Side-chain recognition at the surface of a putative pterin-4-alpha-carbinolamine dehydratase

A tryptophan marks the binding site on this putative pterin-4-alpha-carbinolamine dehydratase from Cellulophaga. It sits on a strand whose backbone is available for hydrogen bonding, beside a helix rich in phenylalanine. A 70-residue minibinder covers the helix and pairs one of its own strands with the target's. All structures and outcomes here are computed predictions, plausible but unconfirmed by measurement.

Target sequence: MEALSILEIERILEQLDGWEYIDGAIETSFQFENFKEAFTIMTRIAFECEAQGHHPDWSNVYNSLHIRLNTHDVEGVTEKDFRLARAIESIVDSE

Starting binder sequence: GPYELPKTKKGQQALTQKLKDMMSDDMSPADFAEFKEKLEADPDAMAFFKANNMTAFMKDGQLVITFRGQ

In silico complex, binder last:
Amino acid sequence: MEALSILEIERILEQLDGWEYIDGAIETSFQFENFKEAFTIMTRIAFECEAQGHHPDWSNVYNSLHIRLNTHDVEGVTEKDFRLARAIESIVDSE
Amino acid sequence: GPYELPKTKKGQQALTQKLKDMMSDDMSPADFAEFKEKLEADPDAMAFFKANNMTAFMKDGQLVITFRGQ
Repeated sequence: MEALSILEIERILEQLDGWEYIDGAIETSFQFENFKEAFTIMTRIAFECEAQGHHPDWSNVYNSLHIRLNTHDVEGVTEKDFRLARAIESIVDSE
Repeated sequence: GPYELPKTKKGQQALTQKLKDMMSDDMSPADFAEFKEKLEADPDAMAFFKANNMTAFMKDGQLVITFRGQ
């Protein structure tokens, strides 16, 4: 798996609203009604991360969830990161 | 004994529901502290946290949860 170029990343991001390329990673934030909703979604995301074998750097404070994805082996963003980002969006949208 | 993460979809849903049942829609700082204690006392919850490199701590009366991609 190779790191994507900035042009490739920006092209993919045109179709992935709310995500930005920052400092060698793609990042987004979600806001939920309360902590219970945020943590429940985080649990579902975590099982998807296990299934894909790929994990973000992410954090939760109350109803806010921040997610940062890259591929450490290549020190950049790969198709693995976008595959997981799309699955995360699907999980959040199924609320 | 060793604690295992559920590998089936049904087992994963059961753990998710267990964790959800530990919470309320409106949580005070005391409710967050109680939730953290319940998490730390539950072997299935702790296995879930360890598998996902989760760290939980209290800051300014709120529970902060971080996950590290390794």

Each variant is made from the current lead, initially the starting binder, and compared with it. Both chains have an F35, so the two are distinguished throughout.

The first variant, M23→D, alters a binder loop methionine that rests against target F35, K36 and F39. In summary, the prediction for M23→D is a large setback. No reliable bound arrangement emerges, so the aspartate's contacts are unknown. A short, charged side chain is probably a poor cover for aromatic rings, even with a lysine nearby.

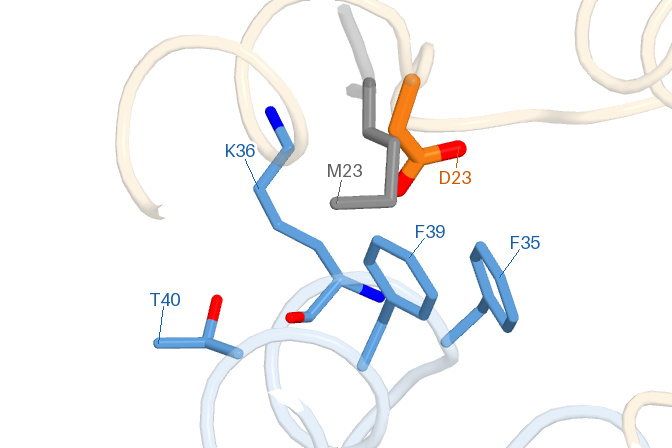
M23→D beside target F35, K36, F39 and T40, with the old side chain gray, the new one orange and target residues blue. In every panel, a dashed line is a polar contact in that particular model; the description keeps to bonds found in a majority of the models.

L5→V shortens a binder loop residue that has no consistent contact with the target. Adding it should leave binding about the same. The valine reaches target F47, but this contact apparently adds little, and the mutation is not kept.

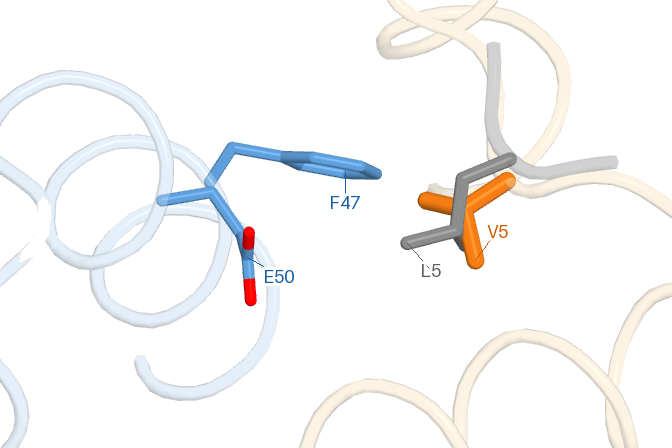
L5→V with target F47 and E50.

In the binder's first helix, L19→M replaces a leucine lying against target F39. The predicted outcome is a much more stable complex. Methionine retains F39 and extends to target T43, while binder K20 gains contact with target T40. The longer, unbranched chain probably follows the helical surface more closely. This variant becomes the current lead.

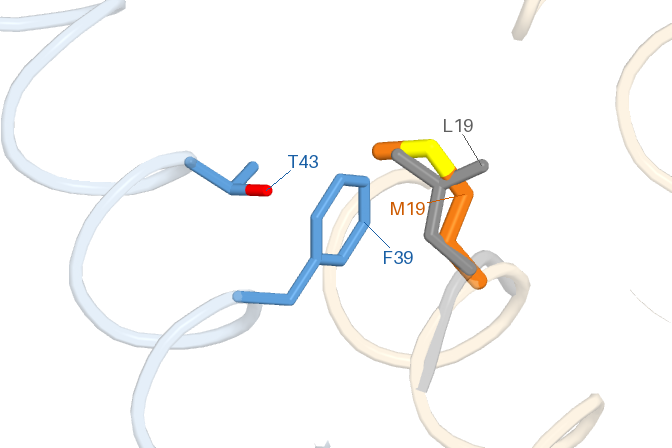
L19→M with target F39 and T43.

S24→P changes a binder loop serine that only grazes target K36. The computed verdict is a setback. Proline makes equally little contact, and the backbone of binder M23 gains a hydrogen bond to K36. The contacts do not explain the loss, though proline may constrain the loop unfavorably.

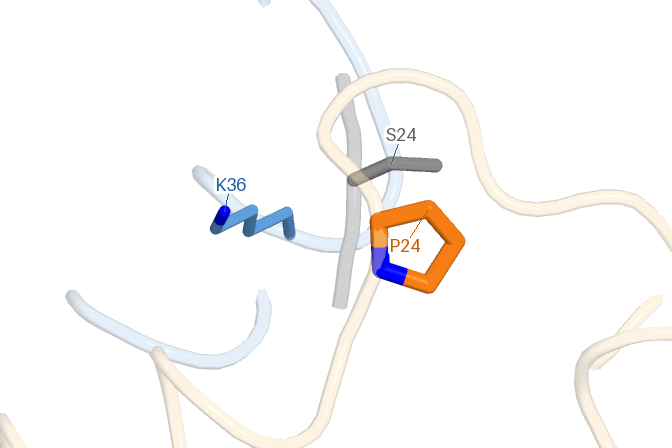
S24→P with target K36.

F35→Y adds a hydroxyl to a ring in the binder's second helix that meets target F35 and F39. This addition should make binding much weaker. The tyrosine keeps target F35 but loses F39, and binder D25 loses its backbone hydrogen bond to target N34. A polar group is probably costly to bury among these rings.

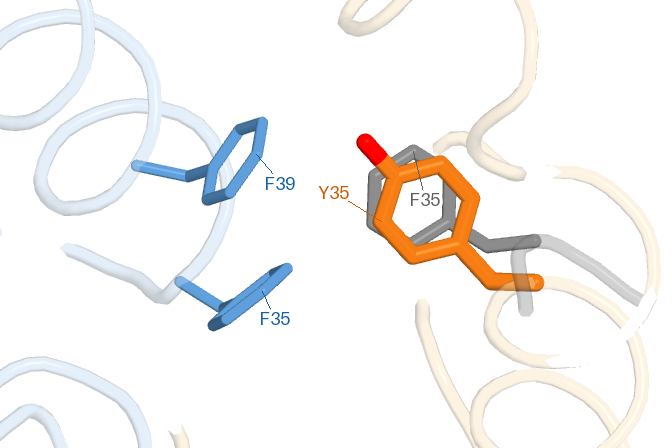
Binder F35→Y with target F35 and F39.

The next variant pairs Q62→W, in the binder's second strand, with G69→L in the loop beyond. The glutamine contacts target Y62, and the glycine brushes target D57. Together the mutations are predicted to destabilize the complex. Tryptophan spans target V61 and Y62, and leucine meets target H55, so the added contacts bring no net benefit. Losing glycine's flexibility may matter, but neither mutation is tested alone.

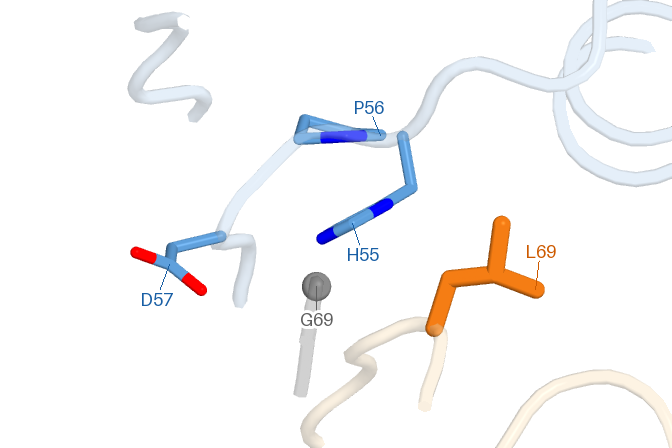
G69→L with target H55, P56 and D57.

F32→K replaces a ring in the binder's second helix that leans on target F35 and Y62. In sum, the prediction is a setback. Lysine scarcely reaches either partner. The cost may come from placing a charge beside an aromatic patch, and need not mean that the ring itself is required.

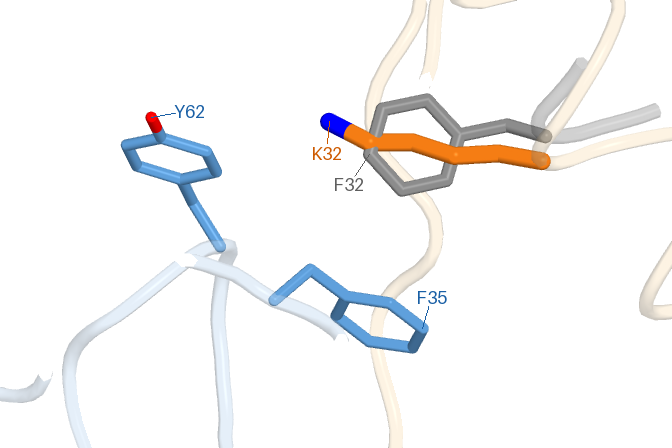
F32→K with target F35 and Y62.

F48→H and F67→Y come together. F48, in the binder's third helix, covers target T43, A46 and F47, while F67, in its second strand, contacts target M42 and W58. Adding the pair should weaken binding. Histidine gives up A46, whereas tyrosine keeps both partners and forms a backbone hydrogen bond with W58. Both mutations bring polar groups to a largely nonpolar surface, and either could be responsible.

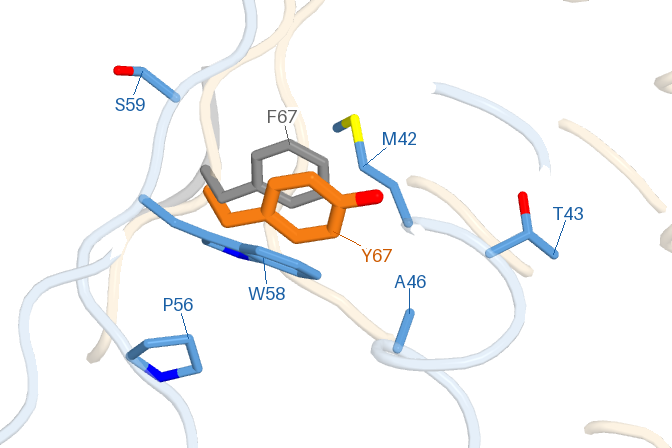
F67→Y with target residues including M42, A46 and W58.

T16→Y enlarges a residue in the binder's first helix that sits against target T43. The modelled outcome is a strongly destabilized complex. Tyrosine retains T43 and reaches target R44, but binder K20 parts from target T40, and binder Q62 from target Y62. The ring may be too bulky here, shifting the way the binder sits.

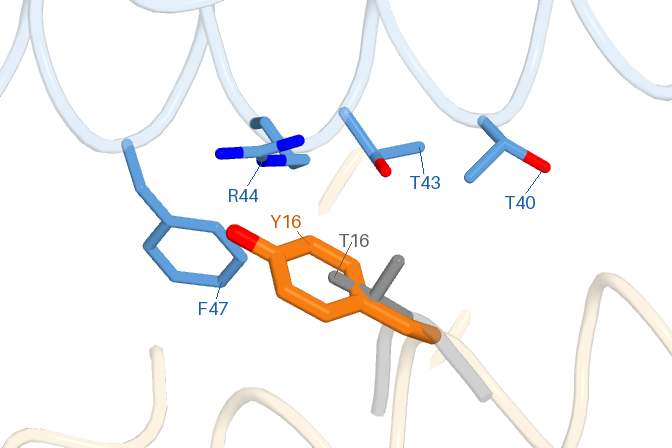
T16→Y with target T40, T43, R44 and F47.

F67→G removes the binder strand side chain that lies on target M42 and W58. The computed verdict is a large improvement. Glycine forms a backbone hydrogen bond with W58, although larger residues here can do so too. Elsewhere, binder L15 meets target F47, and binder T16 touches target T40 and hydrogen bonds to T43, while binder M19, K20 and M23 give up some contact. Removing the ring plausibly lets the whole interface settle differently. The current lead now carries L19→M and F67→G.

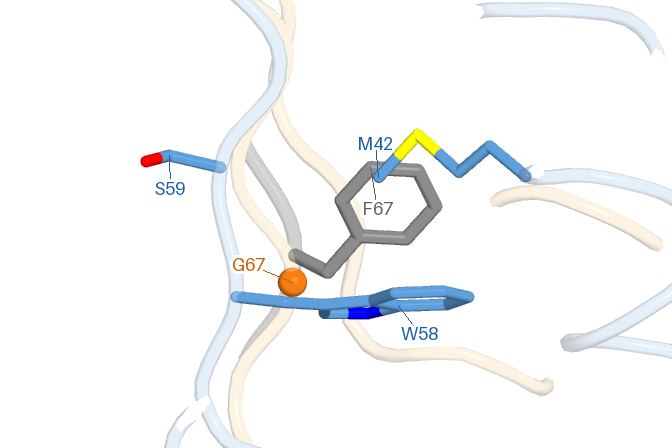
F67→G with target M42, W58 and S59.

I65→V is combined with Q70→S. On the binder's second strand, I65 nestles among target F35, F39 and M42 and pairs with the backbone of target N60, while the terminal Q70 has a backbone hydrogen bond to target H72. Adding these mutations should make binding weaker. Valine preserves the strand pairing and the M42 contact but loses both rings, and serine only skims target H55 and H72. Poorer hydrophobic filling is a likely cause, although the terminal change may contribute.

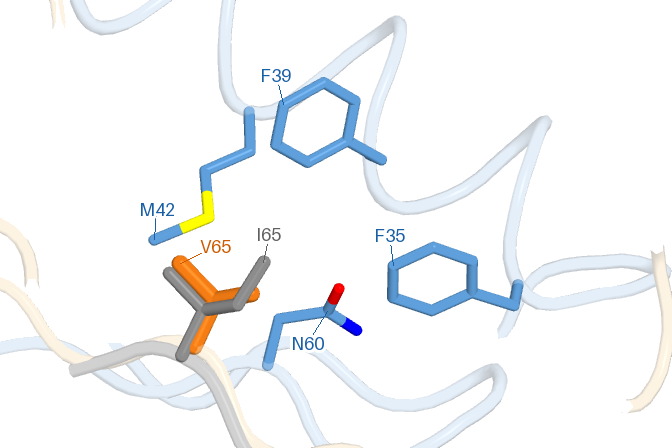
I65→V with target F35, F39, M42 and N60.

L5→V returns, now alongside F48→L. In the current lead, binder L5 touches target E50, and binder F48 covers target T43, A46 and F47. The predicted outcome is a more stable complex. Valine moves to F47, and leucine keeps A46 and F47 while releasing T43. Binder M19, K20 and M23 regain target T43, T40 and K36, respectively, though binder T16 loses its hydrogen bond. The earlier neutral result for L5→V hints that the smaller nonpolar residue at 48 helps, but that comparison used a different lead. Both mutations are carried forward.

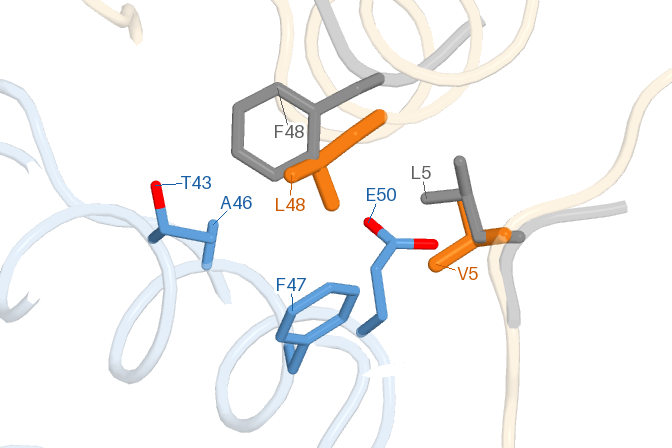
F48→L and L5→V with target T43, A46, F47 and E50.

T16→I and V64→I alter binder residues that contact target T43 and V61, respectively. In summary, the prediction is a neutral change. I16 adds target R44 and F47, I64 stays on V61, and binder K20 loses target T40. Position 16 seems to accept a compact, branched residue more readily than a ring. The current lead stands.

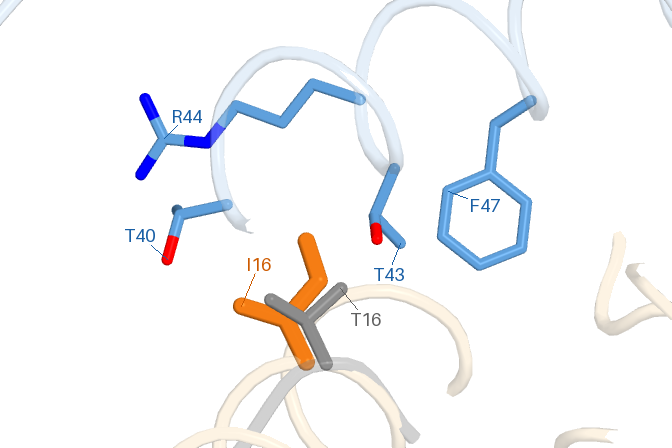
T16→I with target T40, T43, R44 and F47.

M27→F changes a binder loop residue touching target F35, and the accompanying A51→R changes a third-helix residue touching target E50. Adding both should loosen binding. Phenylalanine keeps its partner, and arginine forms a salt bridge with E50 and a backbone hydrogen bond to target H55. However, binder F32 loses target F35 and Y62, and binder M19 loses target T43. The new ring may displace F32, and salt bridges often barely repay the cost of shedding water, but the two effects cannot be separated.

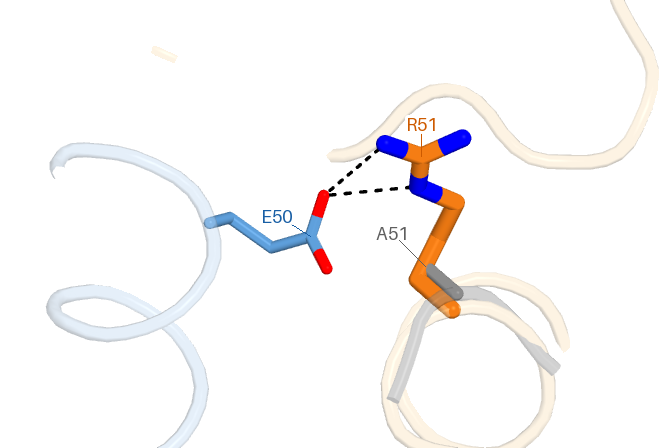
A51→R with target E50.

M23→Y revisits the binder methionine lying across target F35, K36 and F39. The expected outcome is a less stable complex. Tyrosine keeps the same partners, but binder K20 loses target K36, and binder M27 loses target F35. Taken with the aspartate variant, this suggests that the position suits a flexible, nonpolar chain that leaves room for its neighbors.

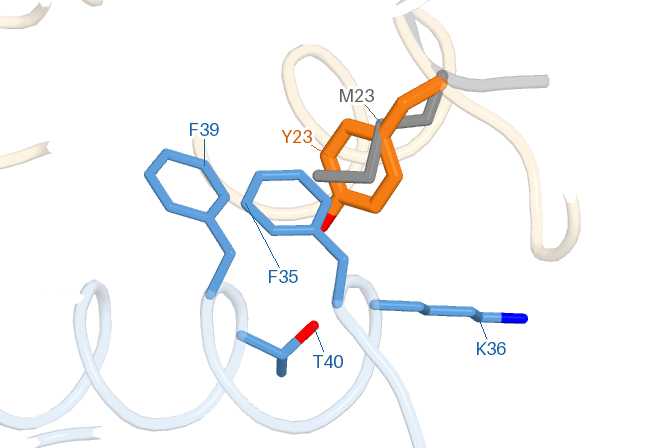
M23→Y with target F35, K36, F39 and T40.

Q70→N shortens the binder's terminal residue, which in the current lead has only marginal contact with target H72. The computed verdict is a neutral change, and the mutation is not kept. Asparagine hydrogen bonds with the backbones of target H55 and H72. At a chain end, such bonds may simply replace those made with water.

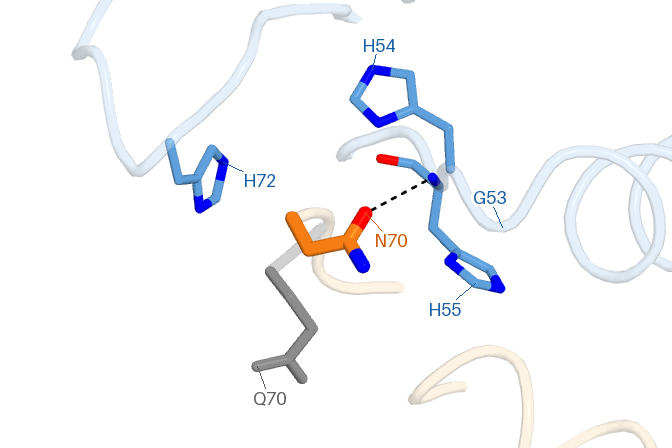
Q70→N with target G53, H54, H55 and H72.

K20→N is paired with F32→V. In the binder's first helix, K20 lies along target K36 and T40, while binder F32 contacts target F35 and Y62. Adding the pair should make little difference to binding, and the current lead stays. Asparagine hydrogen bonds to T40, and valine has no persistent target contact. Either the new bond offsets the lost packing, or position 32 tolerates a small nonpolar residue better than a lysine.

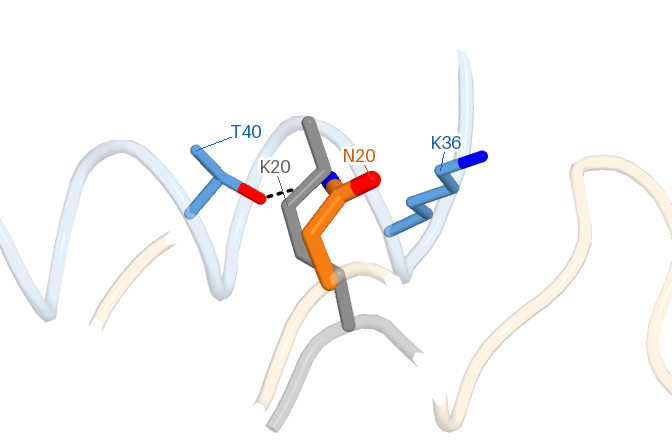
K20→N with target K36 and T40.

The best design overall carries L5→V, L19→M, F48→L and F67→G. It is predicted to bind far better than the starting binder, and its interface is modelled with confidence.

Final binder sequence: GPYEVPKTKKGQQALTQKMKDMMSDDMSPADFAEFKEKLEADPDAMALFKANNMTAFMKDGQLVITGRGQ

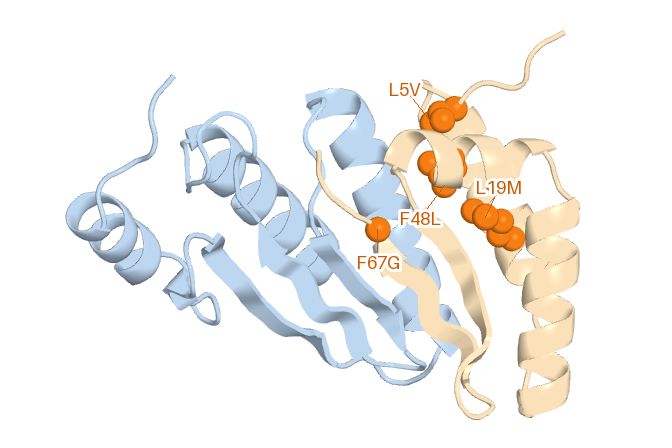
The final complex, with the target pale blue, the binder pale orange and side chains that differ from the start shown as orange spheres.

The predictions favor a close, nonpolar cover for target F35 and F39: flexible methionines at binder positions 19 and 23, phenylalanine at 35 and, on the evidence of a paired mutation, isoleucine at 65. Farther along the target helix, around T43, A46 and F47, they favor moderate size, with threonine or isoleucine at binder position 16 and leucine at 48 together with valine at 5. Along the target strand and its adjoining loop, recognition runs through the backbone, with binder I65, G67 and G69 bonding to target N60, W58 and P56. Opposite the tryptophan, glycine is strongly preferred to phenylalanine.

The predictions disfavor charges or hydroxyls against the target's phenylalanine patch, tyrosine at binder positions 16 and 23, and proline at 24. Extra contacts at the rim bring no evident gain in these variants. What this target appears to want is a binder with nonpolar side chains just large enough to cover its helix while the two strands remain paired.